Interviewer: The target is the IstB domain protein ATP-binding protein from Cereibacter.

Target sequence: MRIAEAAPRRLPATVYLRELRERGYEGGISILKDWLAEQHPAVPAPPIVRFETPPGRQAQADWTAIRRGRNKLSAFVGTLGFSRLSFVWFADNERFDTLIEAHERFFDALGGVPHTILYDNMKTVLIDRDAYGPGQHRFNEGFRDFARHHGFGPRMCAPYRAQTKGKVERFNRYLKESFVWPLESRLRGQGLILDAATANARVGAWLRDVANLRIHAETKERPVDRFDMEKAQLLPRGPAWTGIVPTVPAILHDIHVPQHDLSVYDAIGRLA

Starting minibinder: DEWDREYREFFLRNARAQLRAKGWPEEEIDEAIAILRRLAEKSMDIASSLMYALYKGDPEYVRAVLEYADRQ

The two are predicted to dock like this:
């Protein structure tokens, strides 16, 4: 008789494989079910199993406005489909170069690249009604080259999909209520306005300690726990894209766009 | 289609590597991958859920996935 306190992870794996192999069509599932009932008495209400997207296959990304006008502040939000792991990065604009940087940081945070990324038509540069115009077509080509470089396929969701919009809006509200507005209130008491640098200095801890540890209503698991498996299914994180190399103006040779950011040195090192 | 086939092969390669990192013997890995391949040809959602259940080593989750698969 095996002692029940022994390493149960090894034993269950061996039994699973033997039973699955022996009964691969019907009998394997039945025998495994019976064995599981003997090891763990039947649970009439098992965990809800969600079958949405395979691990690493899809992420969703978009901008959401935090503040409009002269002191614009936007949040880039990326979410993995399997784990529901979320990434947030703040910027004072949504231009092409900023969108590229947001993606590079997203991939760094994941330690990999999703196989596809789904975008909302109105909020991304990936869907391009301007693809029918010459100038906007070039910008669309730049992003397709970026996507090819990293190996992900950009995809577009249909407009006005109520379920998709509701989930995005719910997360954006959560981000604002749980992170942005409390931080803004604290800064306002000090006579300060929240800017992208301050938000980005704080958001990593909020993602790590709050958002990605919270049991997700749909999966009934913490995003970080499901991501532990999903990470290995991401595409490898290769070098940063070099398609946006600033040229030094002929008159202003002293201008250095990024001087004191260690992430810039990492990006430069990846340009090879 | 060809993209779906490429993703399935990528998934299976990484599933093998993940089980190996968990210390599974090669014979058991080969058997798991054969089953995962068969399931993935029918539904990547089911294959992914089974792989996640095996990755966790969670017998109740394995049972739930297999019961669902049996009904499909």
């Amino acid at each position: 008789m095996r002692i029940a306190e022994a390493a149960p992870r090894r034993l269950p794996a061996t039994v699973y494989l033997r039973e699955l192999r022996e009964r691969g069509y019907e009998g394997g599932i039945s025998i495994l079910k019976d064995w599981l009932a003997e090891q763990h008495p039947a649970v009439p209400a098992p965990p809800i199993v969600r079958f949405e997207t395979p691990p690493g296959r899809q992420a969703q990304a978009d901008w959401t406005a935090i503040r409009r006008g002269r002191n614009k502040l936007s949040a880039f939000v990326g979410t993995l489909g399997f784990s529901r792991l979320s990434f947030v990065w703040f910027a004072d604009n949504e231009r092409f170069d900023t969108l590229i940087e947001a993606h590079e940081r997203f991939f760094d945070a994941l330690g990999g690249v999703p196989h596809t990324i789904l975008y909302d038509n109105m909020k991304t540069v990936l869907i391009d009604r301007d693809a029918y115009g010459p100038g906007q077509h070039r910008f669309n080509e730049g992003f397709r080259d970026f996507a090819r470089h990293h190996g992900f396929g950009p995809r577009m969701c249909a407009p006005y999909r109520a379920q998709t919009k509701g989930k995005v809006e719910r997360f954006n509200r959560y981000l604002k209520e749980s992170f942005v507005w409390p931080l803004e209130s604290r800064l306002r008491g000090q006579g300060l306005i929240l800017d992208a640098a301050t938000a980005n200095a704080r958001v990593g801890a909020w993602l790590r300690d709050v958002a990605n540890l919270r049991i997700h209503a749909e999966t009934k698991e913490r995003p970080v726990d499901r991501f532990d498996m999903e990470k290995a299914q991401l595409l490898p994180r290769g070098p940063a894209w070099t398609g946006i190399v600033p040229t030094v103006p002929a008159i202003l040779h002293d201008i250095h766009v990024p001087q004191h950011d260690l992430s810039v040195y990492d990006a430069i090192g990846r340009l090879a | 289609d060809e993209w779906d086939r490429e993703y399935r092969e990528f998934f299976l390669r990484n599933a093998r590597a993940q089980l190996r990192a968990k210390g599974w013997p090669e014979e058991e890995i080969d058997e798991a991958i054969a089953i995962l391949r068969r399931l993935a040809e029918k539904s990547m959602d089911i294959a992914s859920s089974l792989m996640y259940a095996l990755y966790k080593g969670d017998p109740e989750y394995v049972r739930a996935v297999l019961e669902y698969a049996d009904r499909q």

Designer: Every structure and binding outcome here is computed, not measured.

Interviewer: Does E28→L, in the binder's second helix, strengthen or weaken the predicted complex?

Designer: Neither, so the starting design remains the parent. Glutamate packs against the target's T14 and hydrogen-bonds to it. Leucine keeps only the packing, while binder N14 picks up target A232. The hydrogen bond seems dispensable.

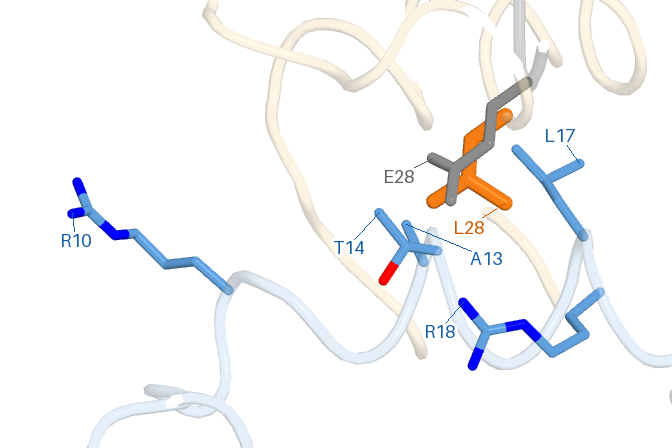
Binder E28→L near target T14 and L17, with the old side chain gray, the new one orange and target residues blue. Here and below, any dashes link polar atoms that lie close in one sampled model; the description keeps to bonds found in a majority of the models.

Interviewer: Does the Q18→N mutant, in helix 1, outperform the parent?

Designer: No, it is predicted to underperform. Glutamine hydrogen-bonds to the target's Q233 and M229 backbone and rests against A232. Asparagine only grazes them, and the binder shifts, trading several contacts elsewhere. The same amide on a shorter stalk probably cannot reach.

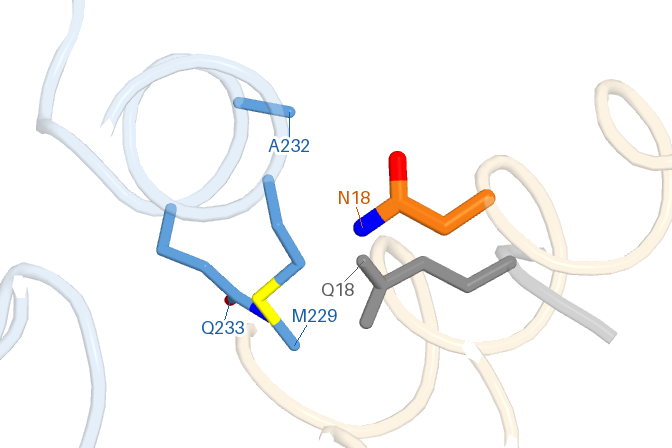
Binder Q18→N beside target M229, A232 and Q233.

Interviewer: With A15→V, is binding tightened or loosened?

Designer: Seemingly neither, in the model. Both side chains merely brush the target's Q233 from helix 1, so the added bulk finds little use. Elsewhere, binder S49 gains a hydrogen bond and binder Y55 loses one.

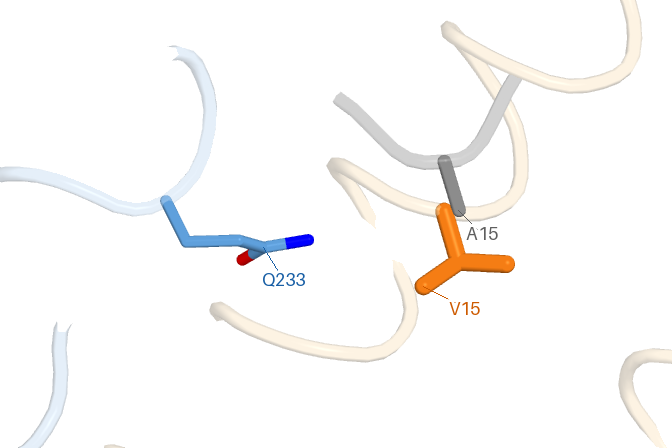
Binder A15→V beside target Q233.

Interviewer: Would I regret ordering E31→D?

Designer: Not really; predicted binding is unchanged. Either acid on helix 2 packs against the target's R21 and forms a salt bridge with it, so shortening the side chain preserves the charge pairing.

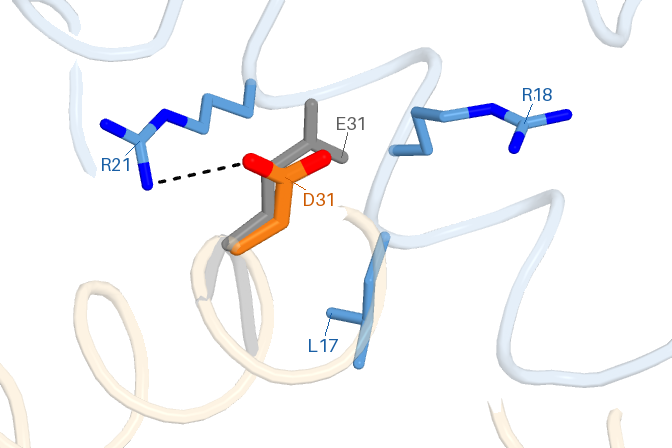
Binder E31→D near target L17, R18 and R21, with the old binder laid onto the new pose.

Interviewer: What does Y68→D, in helix 4, do to the complex?

Designer: It weakens it, by prediction. Tyrosine hardly touches the target's F51, whereas aspartate packs on target I48 and forms a salt bridge with R50. The binder also moves, and its R63 leaves target L36. These contacts don't readily explain the decline, but a new salt bridge is evidently no guarantee of improvement.

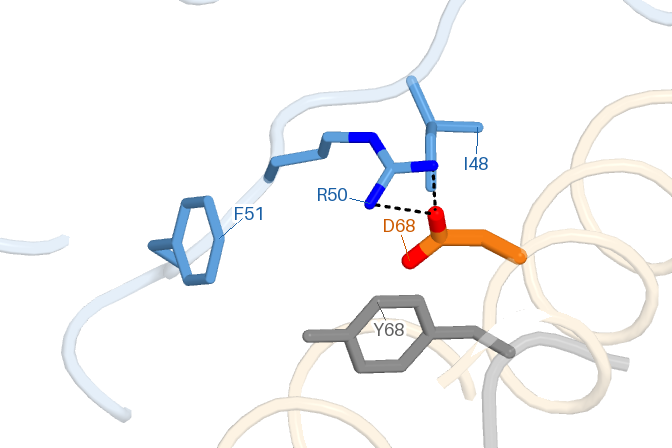
Binder Y68→D beside target I48, R50 and F51.

Interviewer: Is it correct to say that K56→N beats the parent?

Designer: Incorrect; its predicted binding is far worse. This helix 3 lysine forms a salt bridge with the target's E221, and with asparagine the model finds no convincing placement for the binder. The long, positively charged side chain is probably an anchor that a short, neutral one cannot replace.

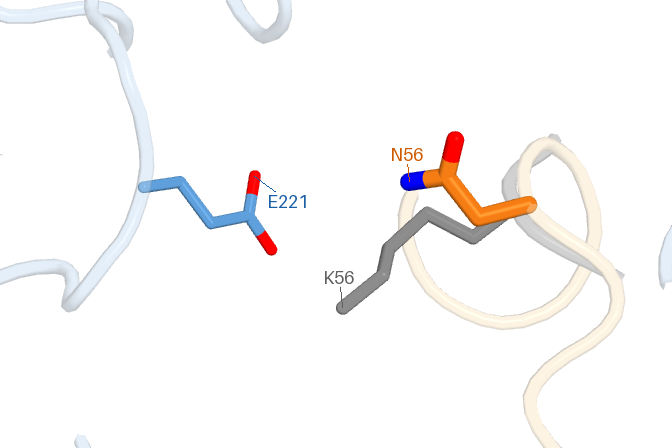
Binder K56→N beside target E221.

Interviewer: Does V62→I tighten or loosen binding?

Designer: Neither, by the look of the prediction. Valine on helix 4 packs against the target's Y16, while isoleucine just skims L32 in a shifted pose. Binder W24 loses its packing and binder E31 its salt bridge, while binder S49 gains a hydrogen bond to the target's R50 backbone. The lost contacts may contribute little.

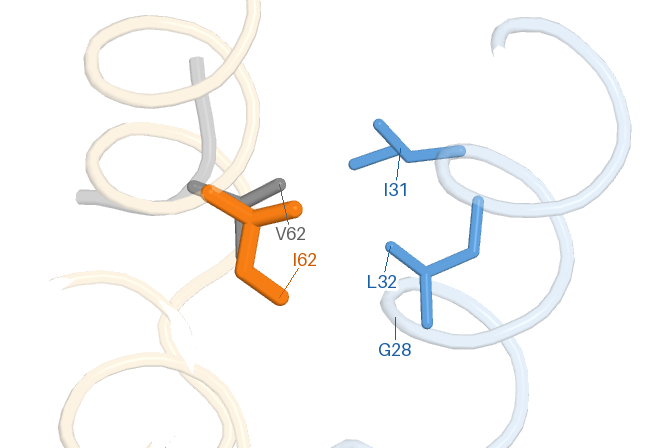
Binder V62→I near target G28, I31 and L32, with the old binder laid onto the new pose.

Interviewer: Is D45→E a substitution I'd regret?

Designer: No, it greatly improves predicted binding, and this mutant becomes the parent. Aspartate on helix 3 packs against the target's F51. Glutamate reaches both F51 and E52 as the binder repositions. With the charge unchanged, the extra length plausibly seats the helix better along this target loop, though the added contact looks modest for so large a gain.

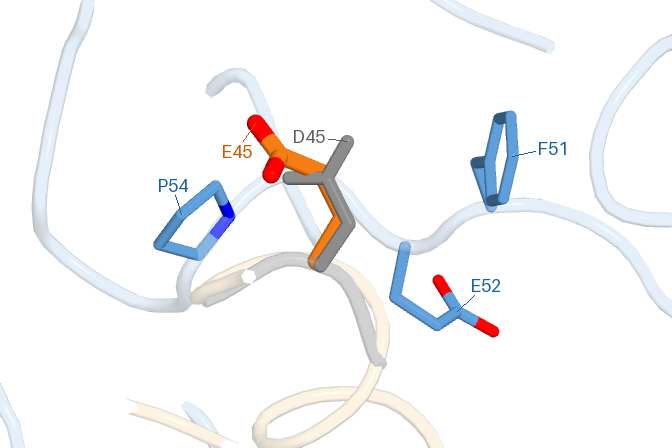
Binder D45→E near target F51, E52 and P54, with the old binder laid onto the new pose.

Interviewer: Does E60→A strengthen or weaken that complex?

Designer: The prediction says neither. This helix 4 glutamate has no lasting contact with the target, and alanine only grazes target P47, which binder A64 now packs against after a shift. There seems to be little here to lose.

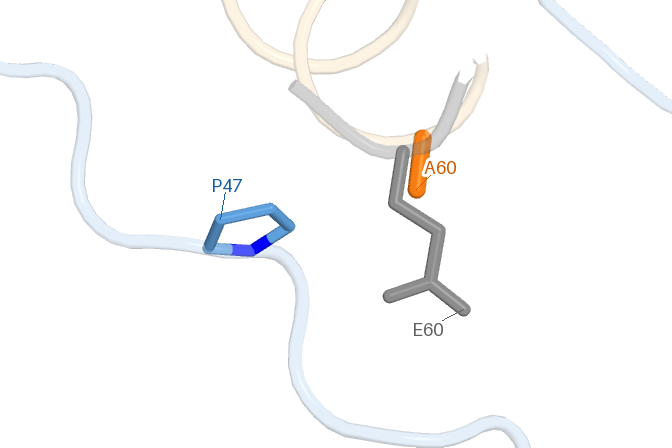
Binder E60→A near target P47.

Interviewer: Does S48→N outperform the parent?

Designer: No, it falls far below it in predicted binding. Serine on helix 3 lies lightly against the target's loop from E52 to P55. With asparagine, no reliable bound arrangement emerges. Its larger, polar amide may fit poorly so close to the prolines.

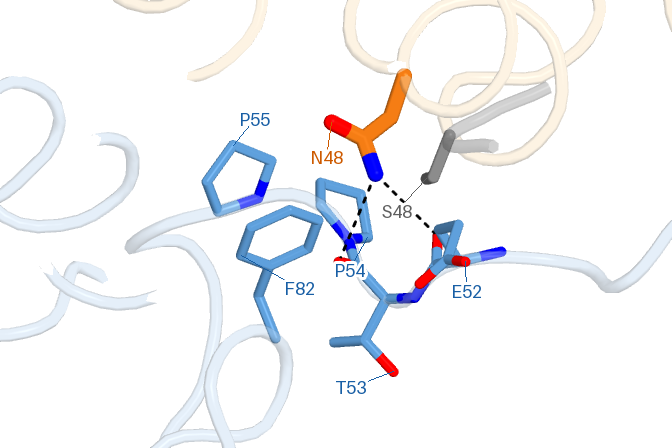
Binder S48→N beside target E52, T53, P54, P55 and F82.

Interviewer: And with S48→T, is binding tighter or looser?

Designer: Apparently neither, as modelled, so serine stays. The pose adjusts, and threonine turns those light touches into packing against the target's E52, P54, P55 and F82. The site seems to accept an added methyl beside the hydroxyl, though not an amide, and the extra packing brings no clear benefit.

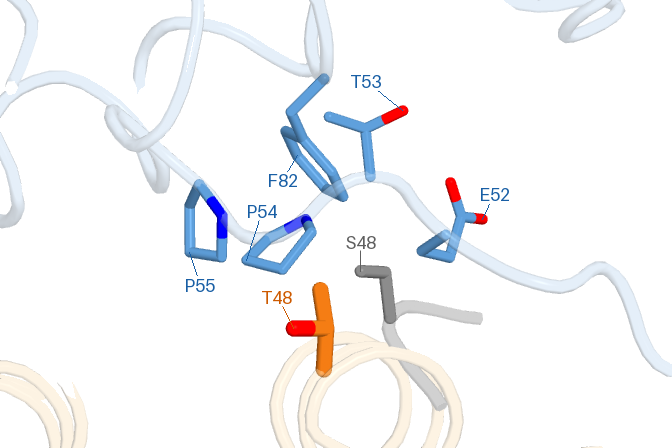
Binder S48→T beside target E52, T53, P54, P55 and F82.

Interviewer: Would I regret Y7→M?

Designer: Probably; predicted binding gets far worse. This helix 1 tyrosine packs against the target's P54, R57 and H115 and hydrogen-bonds to the P55 backbone. Methionine keeps only R57 and H115, and in the altered pose binder F11 also loses target P55. The ring and hydroxyl likely secure this loop together, and methionine supplies neither.

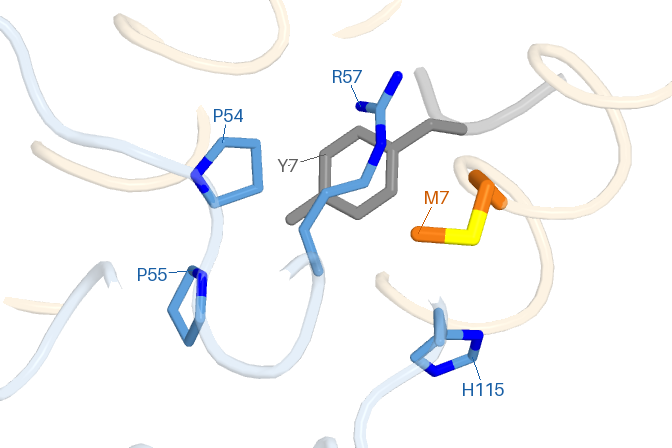
Binder Y7→M among target P54, P55, R57 and H115.

Interviewer: Does S49→Y make the complex stronger or weaker?

Designer: Weaker, according to the model. In the parent, this helix 3 serine hydrogen-bonds to the target's backbone at R50 and E52. Tyrosine instead bonds to the F51 backbone and packs against target V49 and F82, and the binder moves. The bulky ring probably disrupts a close approach that serine allows.

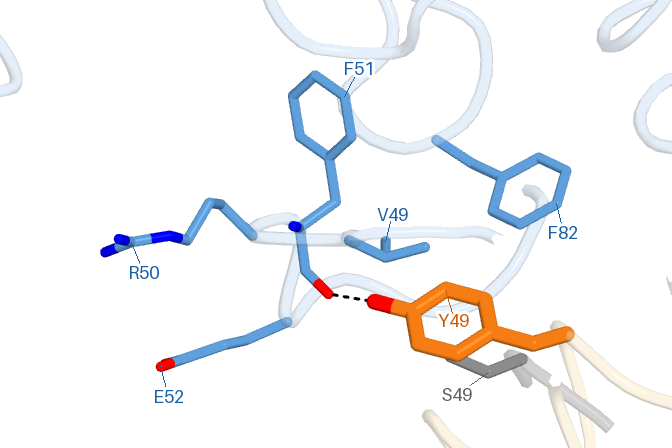
Binder S49→Y among target V49, R50, F51, E52 and F82.

Interviewer: Is it correct that P59→F outperforms the parent?

Designer: Correct; it is predicted to bind better and becomes the new parent. Neither the parent's proline nor the phenylalanine holds a steady target contact from helix 4. The pose changes, though, and binder E45 gains a backbone-to-backbone hydrogen bond with target E52. The benefit may be indirect, perhaps because replacing the rigid proline lets the helices settle differently.

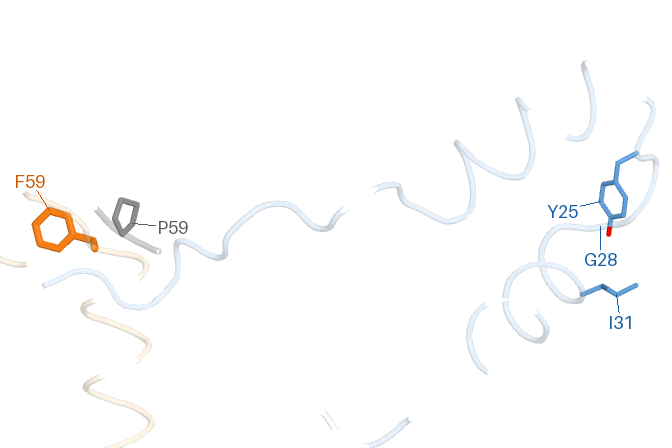
Binder P59→F near target Y25, G28 and I31.

Interviewer: With F11→Y, is binding tightened or loosened?

Designer: Loosened, by the look of the model, so phenylalanine stays. Both rings on helix 1 pack against the target's P55, and both residues hydrogen-bond to target Q233 through their own backbone. Tyrosine adds packing on Q233 and shifts the pose. The contacts don't explain the loss, although burying a hydroxyl could carry a cost.

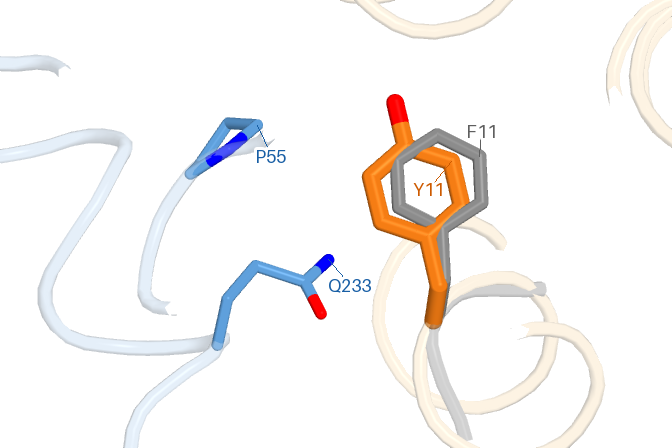
Binder F11→Y beside target P55 and Q233, with the old binder laid onto the new pose.

Interviewer: Which design comes out best overall?

Designer: The one carrying D45→E and P59→F. It is predicted to bind far better than the start, with a confidently modelled interface.

Final sequence: DEWDREYREFFLRNARAQLRAKGWPEEEIDEAIAILRRLAEKSMEIASSLMYALYKGDFEYVRAVLEYADRQ

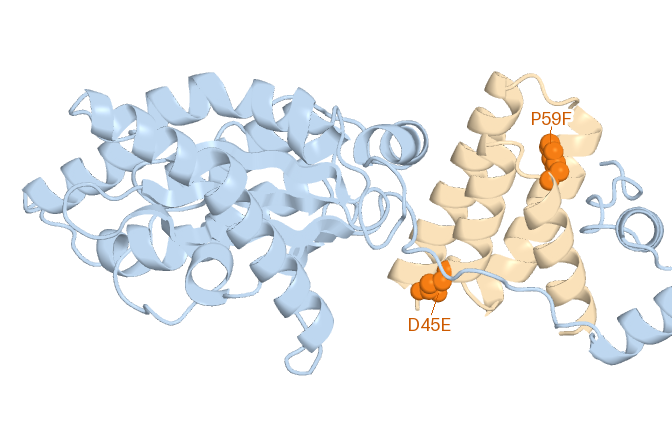
The final complex, with the target pale blue, the binder pale orange and the side chains that differ from the start as orange spheres.

Interviewer: What does this target want from a binder?

Designer: The predictions favor a close fit along the target's loop from V49 to P55, along with a hold on the region from E221 to Q233. On binder helix 1, that means tyrosine at 7 for packing and a backbone hydrogen bond, phenylalanine at 11 against target P55, and glutamine at 18 to reach target M229 and Q233. On helix 3, they favor glutamate at 45, serine or threonine at 48, serine at 49 and lysine at 56 opposite target E221. On helix 4, phenylalanine is preferred to proline at 59, apparently indirectly.

Binder F10, M51, Y52 and Y55 also pack against the target, and Y61, V65 and Y68 meet target V49, though of these only Y68 is put to the test. Positions 15, 28, 31, 60 and 62 tolerate the substitutions tried.

The predictions argue against shortening the binder's side chains at 18 or 56, replacing the ring at 7, adding a hydroxyl at 11, and placing an amide at 48, a bulky ring at 49 or aspartate at 68. They favor keeping the helices well seated against the target over simply adding contacts.